# Tuning an antibody against a Prevotella DUF4248 protein

The target is a DUF4248 domain-containing protein from an unclassified Prevotella, and this sequence may be one domain of it: MFITNHYDQNTNQSSAIGRMELAQSYFPFLLPRSAWQKFKRLLRENPDLSGFAKQRRRTFLPSEVDTIYHHLGRP

The binder is an antibody Fv with a heavy chain (HC) and a light chain (LC), starting as: VH: QVQLVQSGAEVKKPGASVKVSCKASGYTSTGGLMHWVRQAPGQGLEWMGWILFGAGGTNYAQKVQGRVTMTADTSTSTAYMDLRSLRSDDTAVYYCARLDGAIDFAVWGQGTTVTVSS VL: DIVMTQTPLSLSVTPGQPASISCKSSQSLLYSSGKNYLYWYLQKPGQPPQLLIYEASNRASGVPDRFSGSGSGTDFTLKISRVEAEDVGIYYCMQSREAPYTFGQGTKVEIK

The predicted pose of the binder on its target:
């Protein structure tokens, strides 16, 4: 059962990152959609990360971001 | 495991440019960041920026923005750092560094000494 | 930019005695995944930095267990339980929480 306050920082959803925001951290001078398209291609080409290129969710959980950082490095 | 081997020492005049290479041995099929860090004589370490293998993304430290270009050749697993309009305060040892086994900045090159003198 | 402050800047230790180095960051290095993006390096004369501790508390491969890291958030400590002659050099903390990545000023460790 969710706690009712949408601004509660104890929820896992408050720490998720948008996929375009993450992509822009690797392509800081591209527009969000362009950064995501380049980043998605990079994810697809890595066998350990290819599932992230196919996922329908538009955000990444902190653990998912950490997996990406472990393969690519922190930007 | 990944090893990083850098090009040899360089002596340059102010206003010239220098291009330092860093060859990674090991498998780099997935992309990943290569960082450049420099150290002036008797000074600490200063991050210069990174290049993303494969996809070509870059991020440069503000102090060198506009004078540096970082590139990579995925087919040879080699990264390059080109620093232009050299000044005497660019005299430093230049290191490349990257992750190993998911650990950022785990592997460092041997360093390339660049001396800028009139 | 995240400022990294090391203390002391110089440390002279009798062989076999402990040493402790503090690193403080101007902003939290704790990421929402629970990891602290803080690293410790030893740079011996004429050599590149070598990794000792990653993510605040994990020893890198091949690093002796006399080295330990602790701390979270903004306050971090590297401890050497018994300093040996091979431990001399300059120790740096580094953060990779956000670019630009920044280093402490260094702590020179010497044997007296």
């Amino acid at each position: 059962m969710f706690i009712t306050n949408h601004y509660d920082q104890n929820t896992n959803q408050s720490s998720a990152i948008g996929r375009m925001e993450l992509a822009q951290s690797y392509f800081p001078f591209l527009l969000p959609r362009s950064a995501w398209q380049k980043f998605k291609r990079l994810l697809r080409e890595n066998p350990d990360l290819s599932g992230f290129a196919k996922q329908r969710r538009r955000t990444f959980l902190p653990s998912e971001v950490d997996t990406i950082y472990h393969h690519l490095g922190r930007p | 495991q990944v090893q990083l081997v850098q090009s040899g020492a360089e002596v340059k005049k102010p206003g010239a440019s220098v291009k330092v290479s860093c060859k990674a041995s090991g498998y780099t099929s997935t992309g990943g960041l290569m960082h450049w860090v420099r150290q002036a004589p008797g000074q600490g370490l200063e991050w210069m920026g990174w290049i993303l293998f494969g996809a070509g993304g870059t991020n440069y430290a503000q102090k060198v923005q506009g004078r540096v270009t970082m590139t990579a050749d995925t087919s040879t697993s080699t990264a390059y750092m080109d620093l232009r309009s050299l000044r005497s305060d660019d005299t430093a040892v230049y290191y490349c560094a990257r992750l190993d086994g998911a650990i950022d900045f785990a592997v460092w090159g041997q360093g390339t000494t660049v001396t800028v003198s009139s | 930019d995240i400022v990294m402050t090391q203390t002391p800047l110089s440390l002279s230790v009798t062989p076999g005695q402990p040493a402790s180095i503090s690193c403080k960051s101007s902003q939290s290095l704790l990421y929402s995944s629970g990891k602290n993006y803080l690293y410790w390096y030893l740079q011996k004369p004429g050599q590149p930095p070598q990794l000792l501790i990653y993510e605040a508390s994990n020893r890198a491969s091949g690093v002796p267990d006399r080295f330990s890291g602790s701390g979270s958030g903004t306050d971090f400590t590297l401890k050497i339980s018994r300093v040996e002659a091979e431990d001399v050099g300059i120790y740096y903390c580094m953060q990779s929480r956000e670019a630009p990545y920044t280093f402490g000023q260094g702590t020179k460790v010497e044997i007296k």

The site on the target combines helical residues, including Tyr26, Leu42, Pro62, Asp66 and His70 to Leu72, with the loop stretches Phe27 to Phe29 and Gly73 to Pro75. Numbering runs sequentially along each chain rather than by an antibody scheme. All structures and binding effects here are computed, not measured. Each mutant is compared with the parent, meaning the best design so far.

1. Should we keep, cut or shrug at HC leucine 33 to valine with HC tryptophan 50 to glutamate? Cut; predicted binding worsens sharply. In the parent, HC Leu33 nestles against target Tyr26, Gly73 and Arg74, while HC Trp50 meets target Tyr26 and Pro75. The mutant cannot be placed reliably, but both edits plausibly strip hydrophobic cover from this patch.

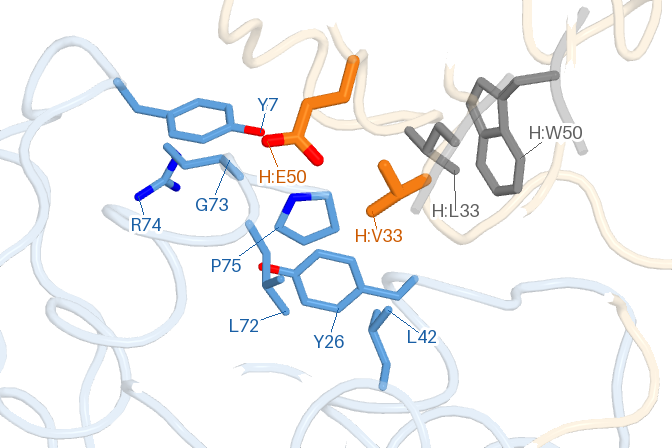
HC leucine 33 to valine and tryptophan 50 to glutamate, with old side chains gray, new ones orange, and target residues including Tyr26 and Pro75 blue. Throughout, dashed lines are the polar contacts of just the one model drawn; some don't hold up in repeat predictions, and the text doesn't count them.

2. After HC leucine 33 to phenylalanine and HC alanine 102 to tyrosine, how well does the antibody bind? Probably far less well, the prediction says. The parent's HC Ala102 rests on target His70, and HC Leu33 shares a backbone hydrogen bond with target Leu72. A bulky ring could force those backbones apart, though no trustworthy structure shows which edit is responsible.

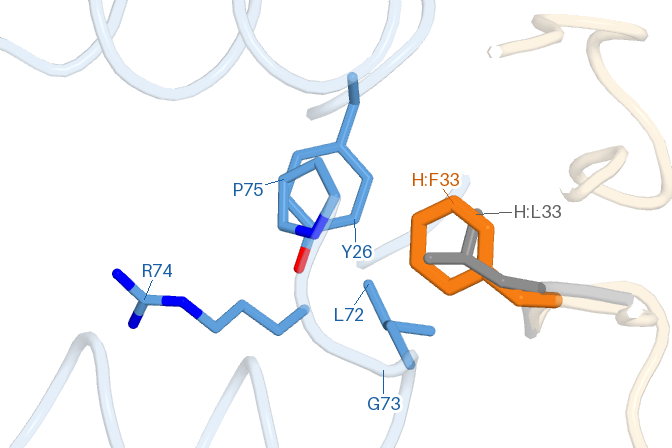
HC leucine 33 to phenylalanine, beside target Tyr26 and Leu72 to Pro75.

3. What is your best estimate for HC leucine 33 to asparagine with HC tryptophan 50 to methionine: is binding strengthened, weakened or preserved? Greatly weakened, by this estimate. The mutant's contacts are uncertain. Asparagine is close to leucine in size but polar, and methionine lacks tryptophan's broad face, so both may be poorer partners for the ring of target Tyr26.

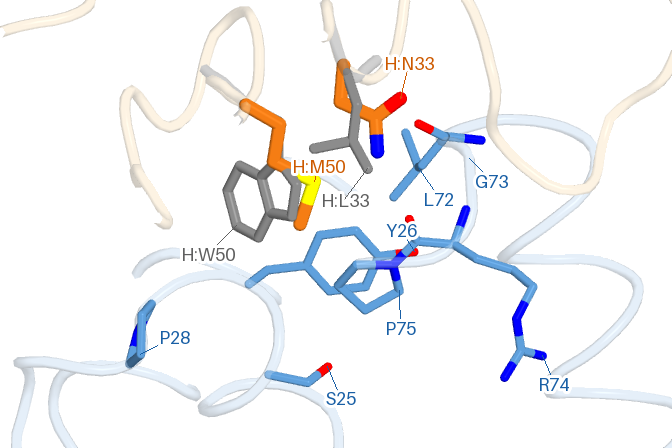
HC leucine 33 to asparagine and tryptophan 50 to methionine, laid onto the parent's pose near target Tyr26 and Pro75.

4. Does HC leucine 33 to aspartate with LC glutamate 55 to arginine improve binding? No, it makes predicted binding much worse. LC Glu55 only grazes target His70 in the parent, whereas HC Leu33 is closely surrounded. No dependable complex emerges, but burying aspartate's charge may cost more than nearby target Arg74 can repay.

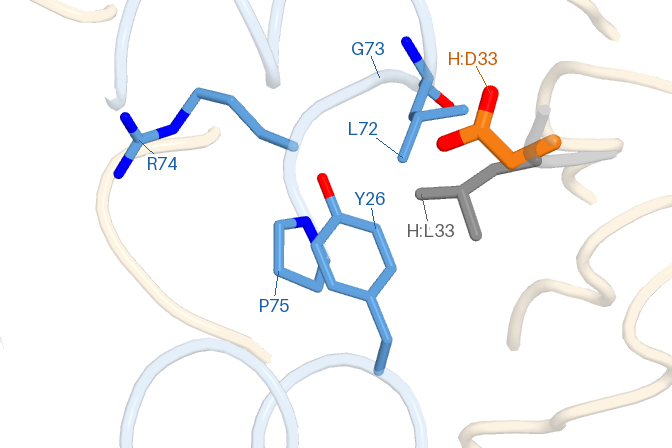
HC leucine 33 to aspartate, laid onto the parent's pose near target Tyr26 and Arg74.

5. What is your call on HC leucine 33 to tyrosine with LC tyrosine 101 to glutamine: keep, cut or indifferent? Cut; computed binding falls steeply. The parent's LC Tyr101 lies against target Pro75 and hydrogen-bonds to the backbone of target Arg74 and Pro75. The edits may disturb this loop from both chains at once, although the mutant's placement is unresolved.

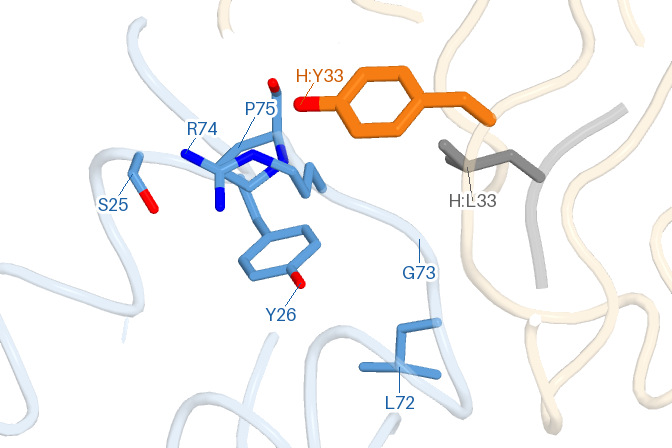
HC leucine 33 to tyrosine, with target Ser25, Tyr26 and Leu72 to Pro75.

6. How well does the antibody bind after HC glycine 57 to phenylalanine? It is expected to bind far less well. HC Gly57, in CDR-H2, just brushes target Tyr26 and Phe27. The mutant has no reliable pose, so the reason is a guess: a ring may not fit, or the loop may need glycine's backbone freedom.

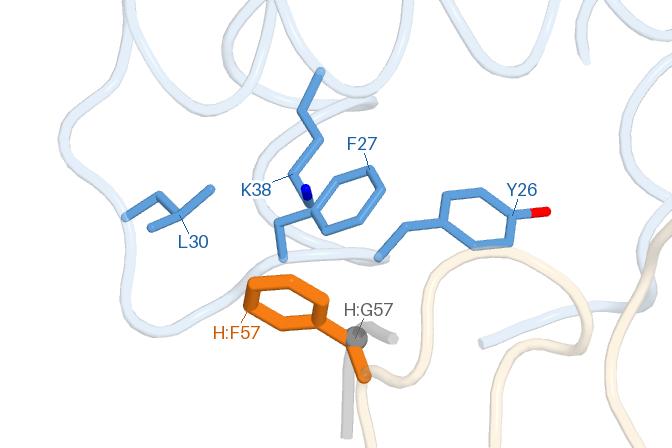
HC glycine 57 to phenylalanine, near target Tyr26, Phe27 and Lys38.

7. Would you estimate that HC leucine 52 to alanine with LC tyrosine 31 to phenylalanine strengthens, weakens or preserves binding? Weakens, by this prediction. In the parent, HC Leu52 contacts target Tyr26, Phe27 and Leu42, and LC Tyr31 contacts target Val65. Alanine probably leaves the hydrophobic cluster underfilled, but without a credible mutant structure, the lost LC hydroxyl also remains a suspect.

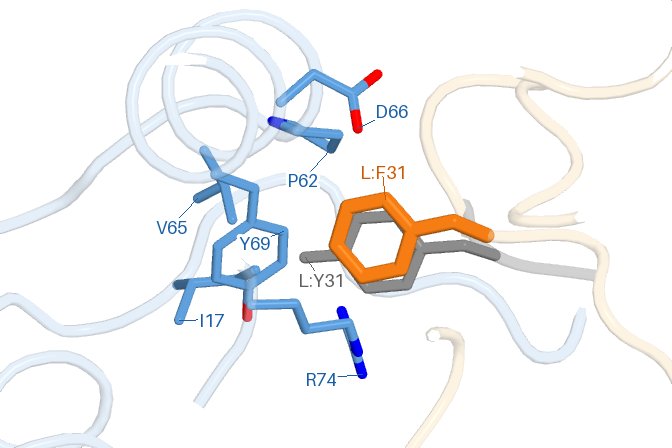
LC tyrosine 31 to phenylalanine, near target Pro62, Val65 and Asp66.

8. Does HC histidine 35 to glutamate with HC leucine 99 to tyrosine improve binding? No, modelled binding is far worse. The parent's HC His35 skims target Arg74, and HC Leu99 leans on target Leu72. The new contacts cannot be established; an enclosed charge or an oversized ring could each be the trouble.

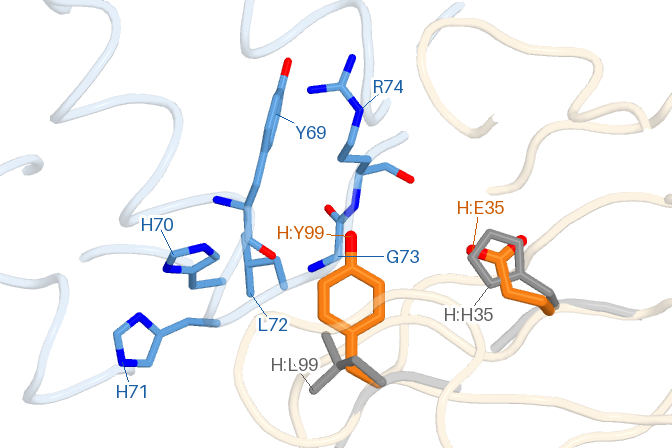
HC histidine 35 to glutamate and leucine 99 to tyrosine, laid onto the parent's pose beside target Tyr69 to Arg74.

9. Keep, cut or indifferent for HC leucine 99 to threonine with HC aspartate 104 to glutamine? Cut; predicted binding worsens. HC Thr99 meets target Gly73 instead of Leu72, while HC Gln104 retains the hydrogen bond to the target's Arg74 backbone. Losing the leucine pairing or the negative charge may outweigh a new contact between HC Leu33 and target Pro75.

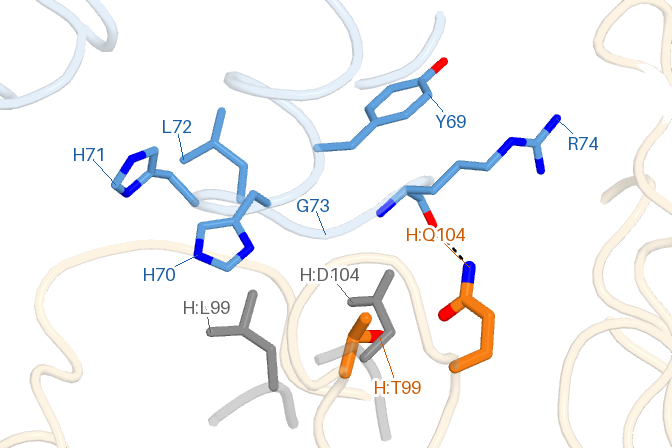
HC leucine 99 to threonine and aspartate 104 to glutamine, near target Leu72, Gly73 and Arg74.

10. After HC glycine 32 to arginine and HC alanine 102 to tyrosine, how well does the antibody bind? Probably better, as modelled, and both edits enter the parent. HC Tyr102 spans target His70 and His71, where alanine reaches only His70. HC Arg32 lightly brushes target His71 and Leu72, and the HC Ala55 backbone gains a hydrogen bond to target Lys38. Broader coverage may help, though neither edit is isolated. Since this tyrosine is tolerated, HC Phe33 becomes the likelier problem in mutant 2.

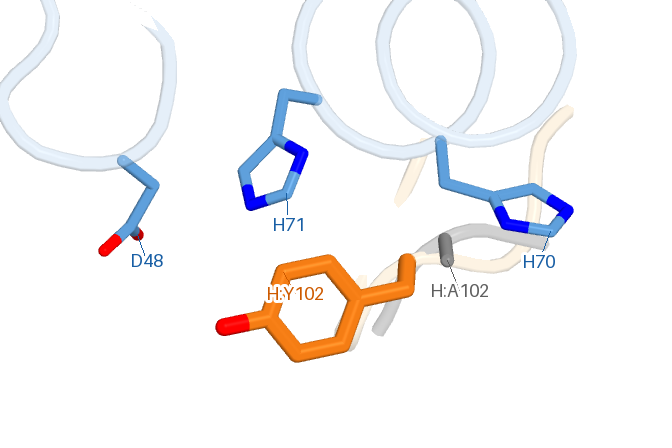
HC alanine 102 to tyrosine, with target Asp48, His70 and His71.

11. Would you expect HC leucine 33 to tyrosine with HC threonine 58 to valine to strengthen, weaken or preserve binding? Weaken it severely, by this estimate. The parent's HC Thr58 has only glancing contact with target Tyr26, Pro28 and Phe29. The mutant's geometry is uncertain, but it shares HC Tyr33 with mutant 5, which suggests crowding there.

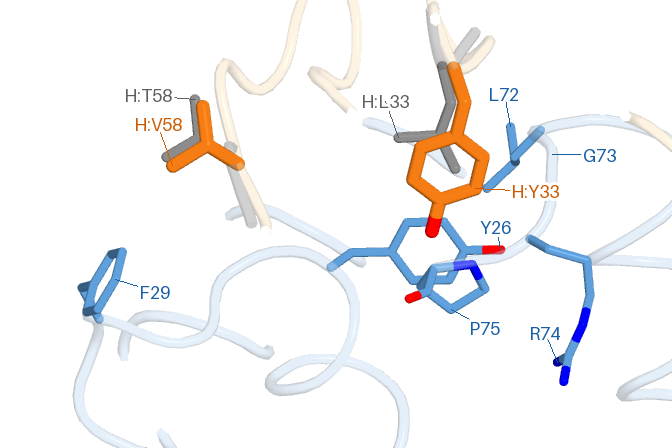
HC leucine 33 to tyrosine and threonine 58 to valine, laid onto the parent's pose near target Tyr26, Phe29 and Arg74.

12. Does HC glycine 31 to threonine improve binding? Yes, it is predicted to, and the edit joins the parent. Glycine hardly reaches target Leu42, whereas threonine settles against it, and HC Arg32 gains a hydrogen bond to the target's His71 backbone. These CDR-H1 gains apparently outweigh contacts lost in CDR-H3, where HC Leu99, Tyr102 and Asp104 release target Leu72, His71 and Arg74, respectively.

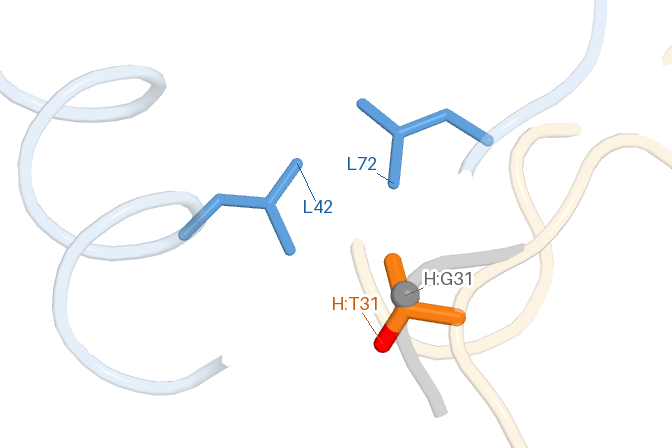
HC glycine 31 to threonine, beside target Leu42 and Leu72.

13. What is the call on HC threonine 58 to tyrosine with LC serine 32 to alanine: keep, cut or indifferent? Keep; computed binding improves, and both edits carry forward. Marginal contacts become closer ones, with HC Tyr58 against target Phe29 and LC Ala32 against target Pro62. Target His70 also gains packing from LC Lys35 and a hydrogen bond from LC Glu55. Each edit offers nonpolar surface to a nonpolar ring, so either could contribute.

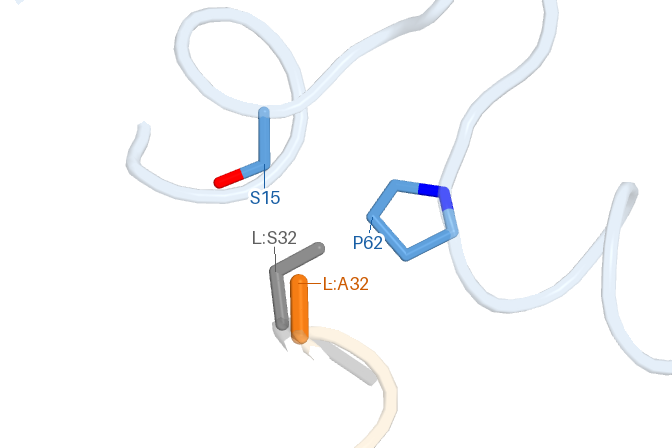
LC serine 32 to alanine, with target Ser15 and Pro62.

14. After LC arginine 97 to leucine, how well does the antibody bind? About as well as before, by prediction, so the parent stays. Leucine removes a positive charge near target Arg74 and keeps the backbone hydrogen bond to it. This suggests that the repulsion is mild and that the binder's backbone does the work here.

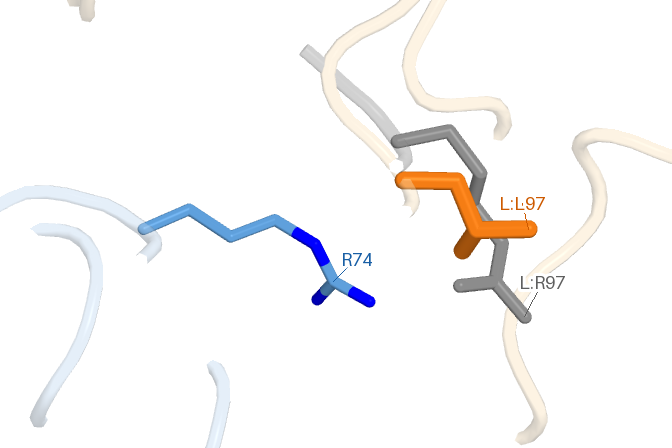
LC arginine 97 to leucine, beside target Arg74.

15. By your best estimate, does HC glycine 57 to alanine strengthen, weaken or preserve binding? Weakens, according to the computation. The new methyl meets target Phe27, but HC Leu33 loses contact with target Tyr26, and HC Ala55 loses its hydrogen bond to target Lys38. Together with mutant 6, this suggests that even a small side chain here upsets the neighboring fit.

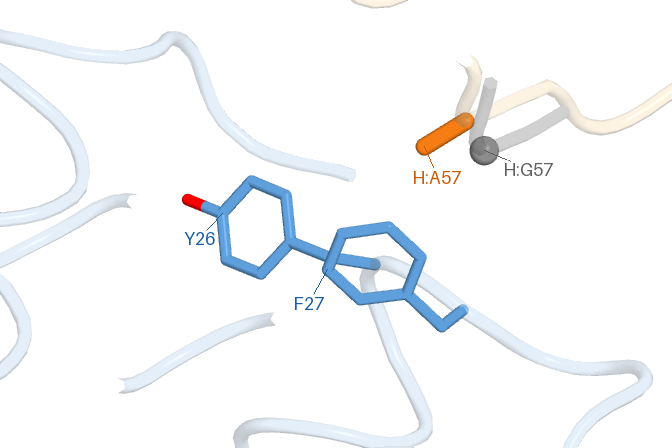
HC glycine 57 to alanine, beside target Tyr26 and Phe27.

16. Does HC leucine 33 to alanine with HC tyrosine 102 to phenylalanine improve binding? No, predicted binding is far worse. HC Ala33 keeps the backbone bond with target Leu72 but no longer reaches target Tyr26, Gly73 or Arg74. HC Phe102 still covers target His70 and His71, although LC Lys35 slips off the former. The missing leucine side chain is the likelier cause.

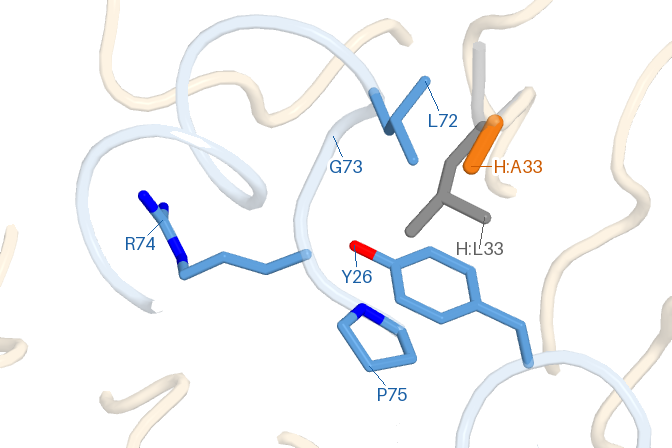
HC leucine 33 to alanine, with target Tyr26 and Leu72 to Pro75.

17. Keep, cut or indifferent for HC tyrosine 58 to methionine with HC tyrosine 102 to serine? Indifferent; modelled binding is flat, and the parent stands. HC Met58 still lies against target Phe29, while HC Ser102 scarcely reaches target His70, which also loses its contacts with LC Lys35 and Glu55. The contacts do not explain why these losses cost so little.

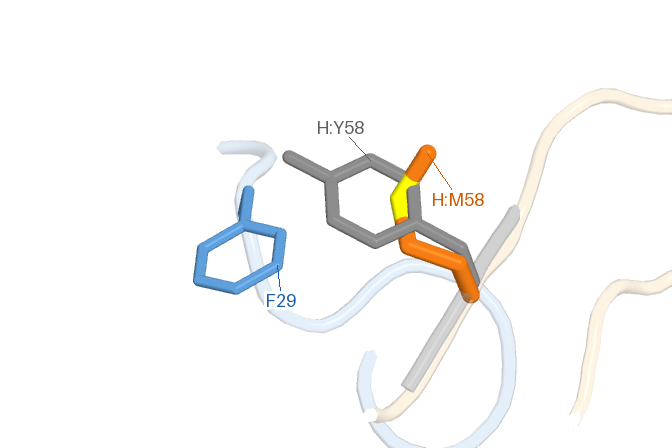
HC tyrosine 58 to methionine, beside target Phe29.

The best design overall is mutant 13, predicted to bind far better than the start, with a confidently modelled interface. It carries HC Thr31, Arg32, Tyr58 and Tyr102, plus LC Ala32: VH: QVQLVQSGAEVKKPGASVKVSCKASGYTSTTRLMHWVRQAPGQGLEWMGWILFGAGGYNYAQKVQGRVTMTADTSTSTAYMDLRSLRSDDTAVYYCARLDGYIDFAVWGQGTTVTVSS VL: DIVMTQTPLSLSVTPGQPASISCKSSQSLLYASGKNYLYWYLQKPGQPPQLLIYEASNRASGVPDRFSGSGSGTDFTLKISRVEAEDVGIYYCMQSREAPYTFGQGTKVEIK

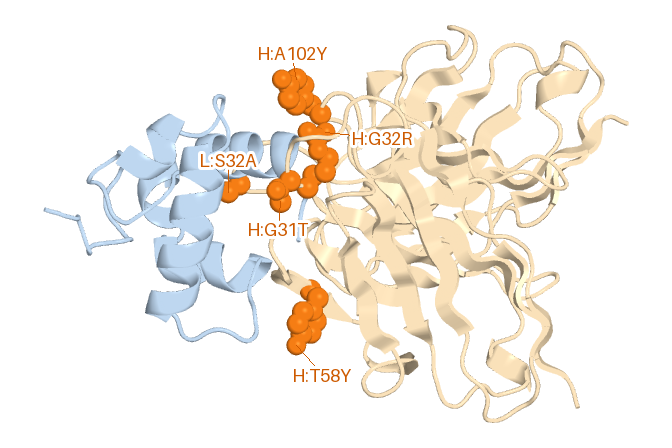
The final complex, with the target pale blue, the binder pale orange, and side chains that differ from the start as orange spheres.

What does this target want from a binder? The predictions favor a closely fitted hydrophobic center, with HC Leu33, Trp50 and Leu52 gathered around target Tyr26. HC Leu33 also holds the target stretch from Leu72 to Arg74. Every mutant that replaces it fares far worse, although each carries a second edit. Nearby, HC position 57 does best as glycine.

Around that center, the predictions favor threonine at HC 31 against target Leu42, the only gain traced to a single edit. They also favor HC Arg32 with Tyr102 near target His70 to Leu72, and HC Tyr58 with LC Ala32 against target Phe29 and Pro62. HC positions 58 and 102 seem forgiving, since they accept methionine and serine together. The light chain supplies polar contacts, with LC Ser33 and Tyr37 hydrogen-bonding to target Asp66, and LC Tyr101 and the backbone of LC 96 and 97 to target Arg74.

The predictions argue against shrinking, enlarging or adding polarity to the central side chains, and against any added contact that displaces those around it.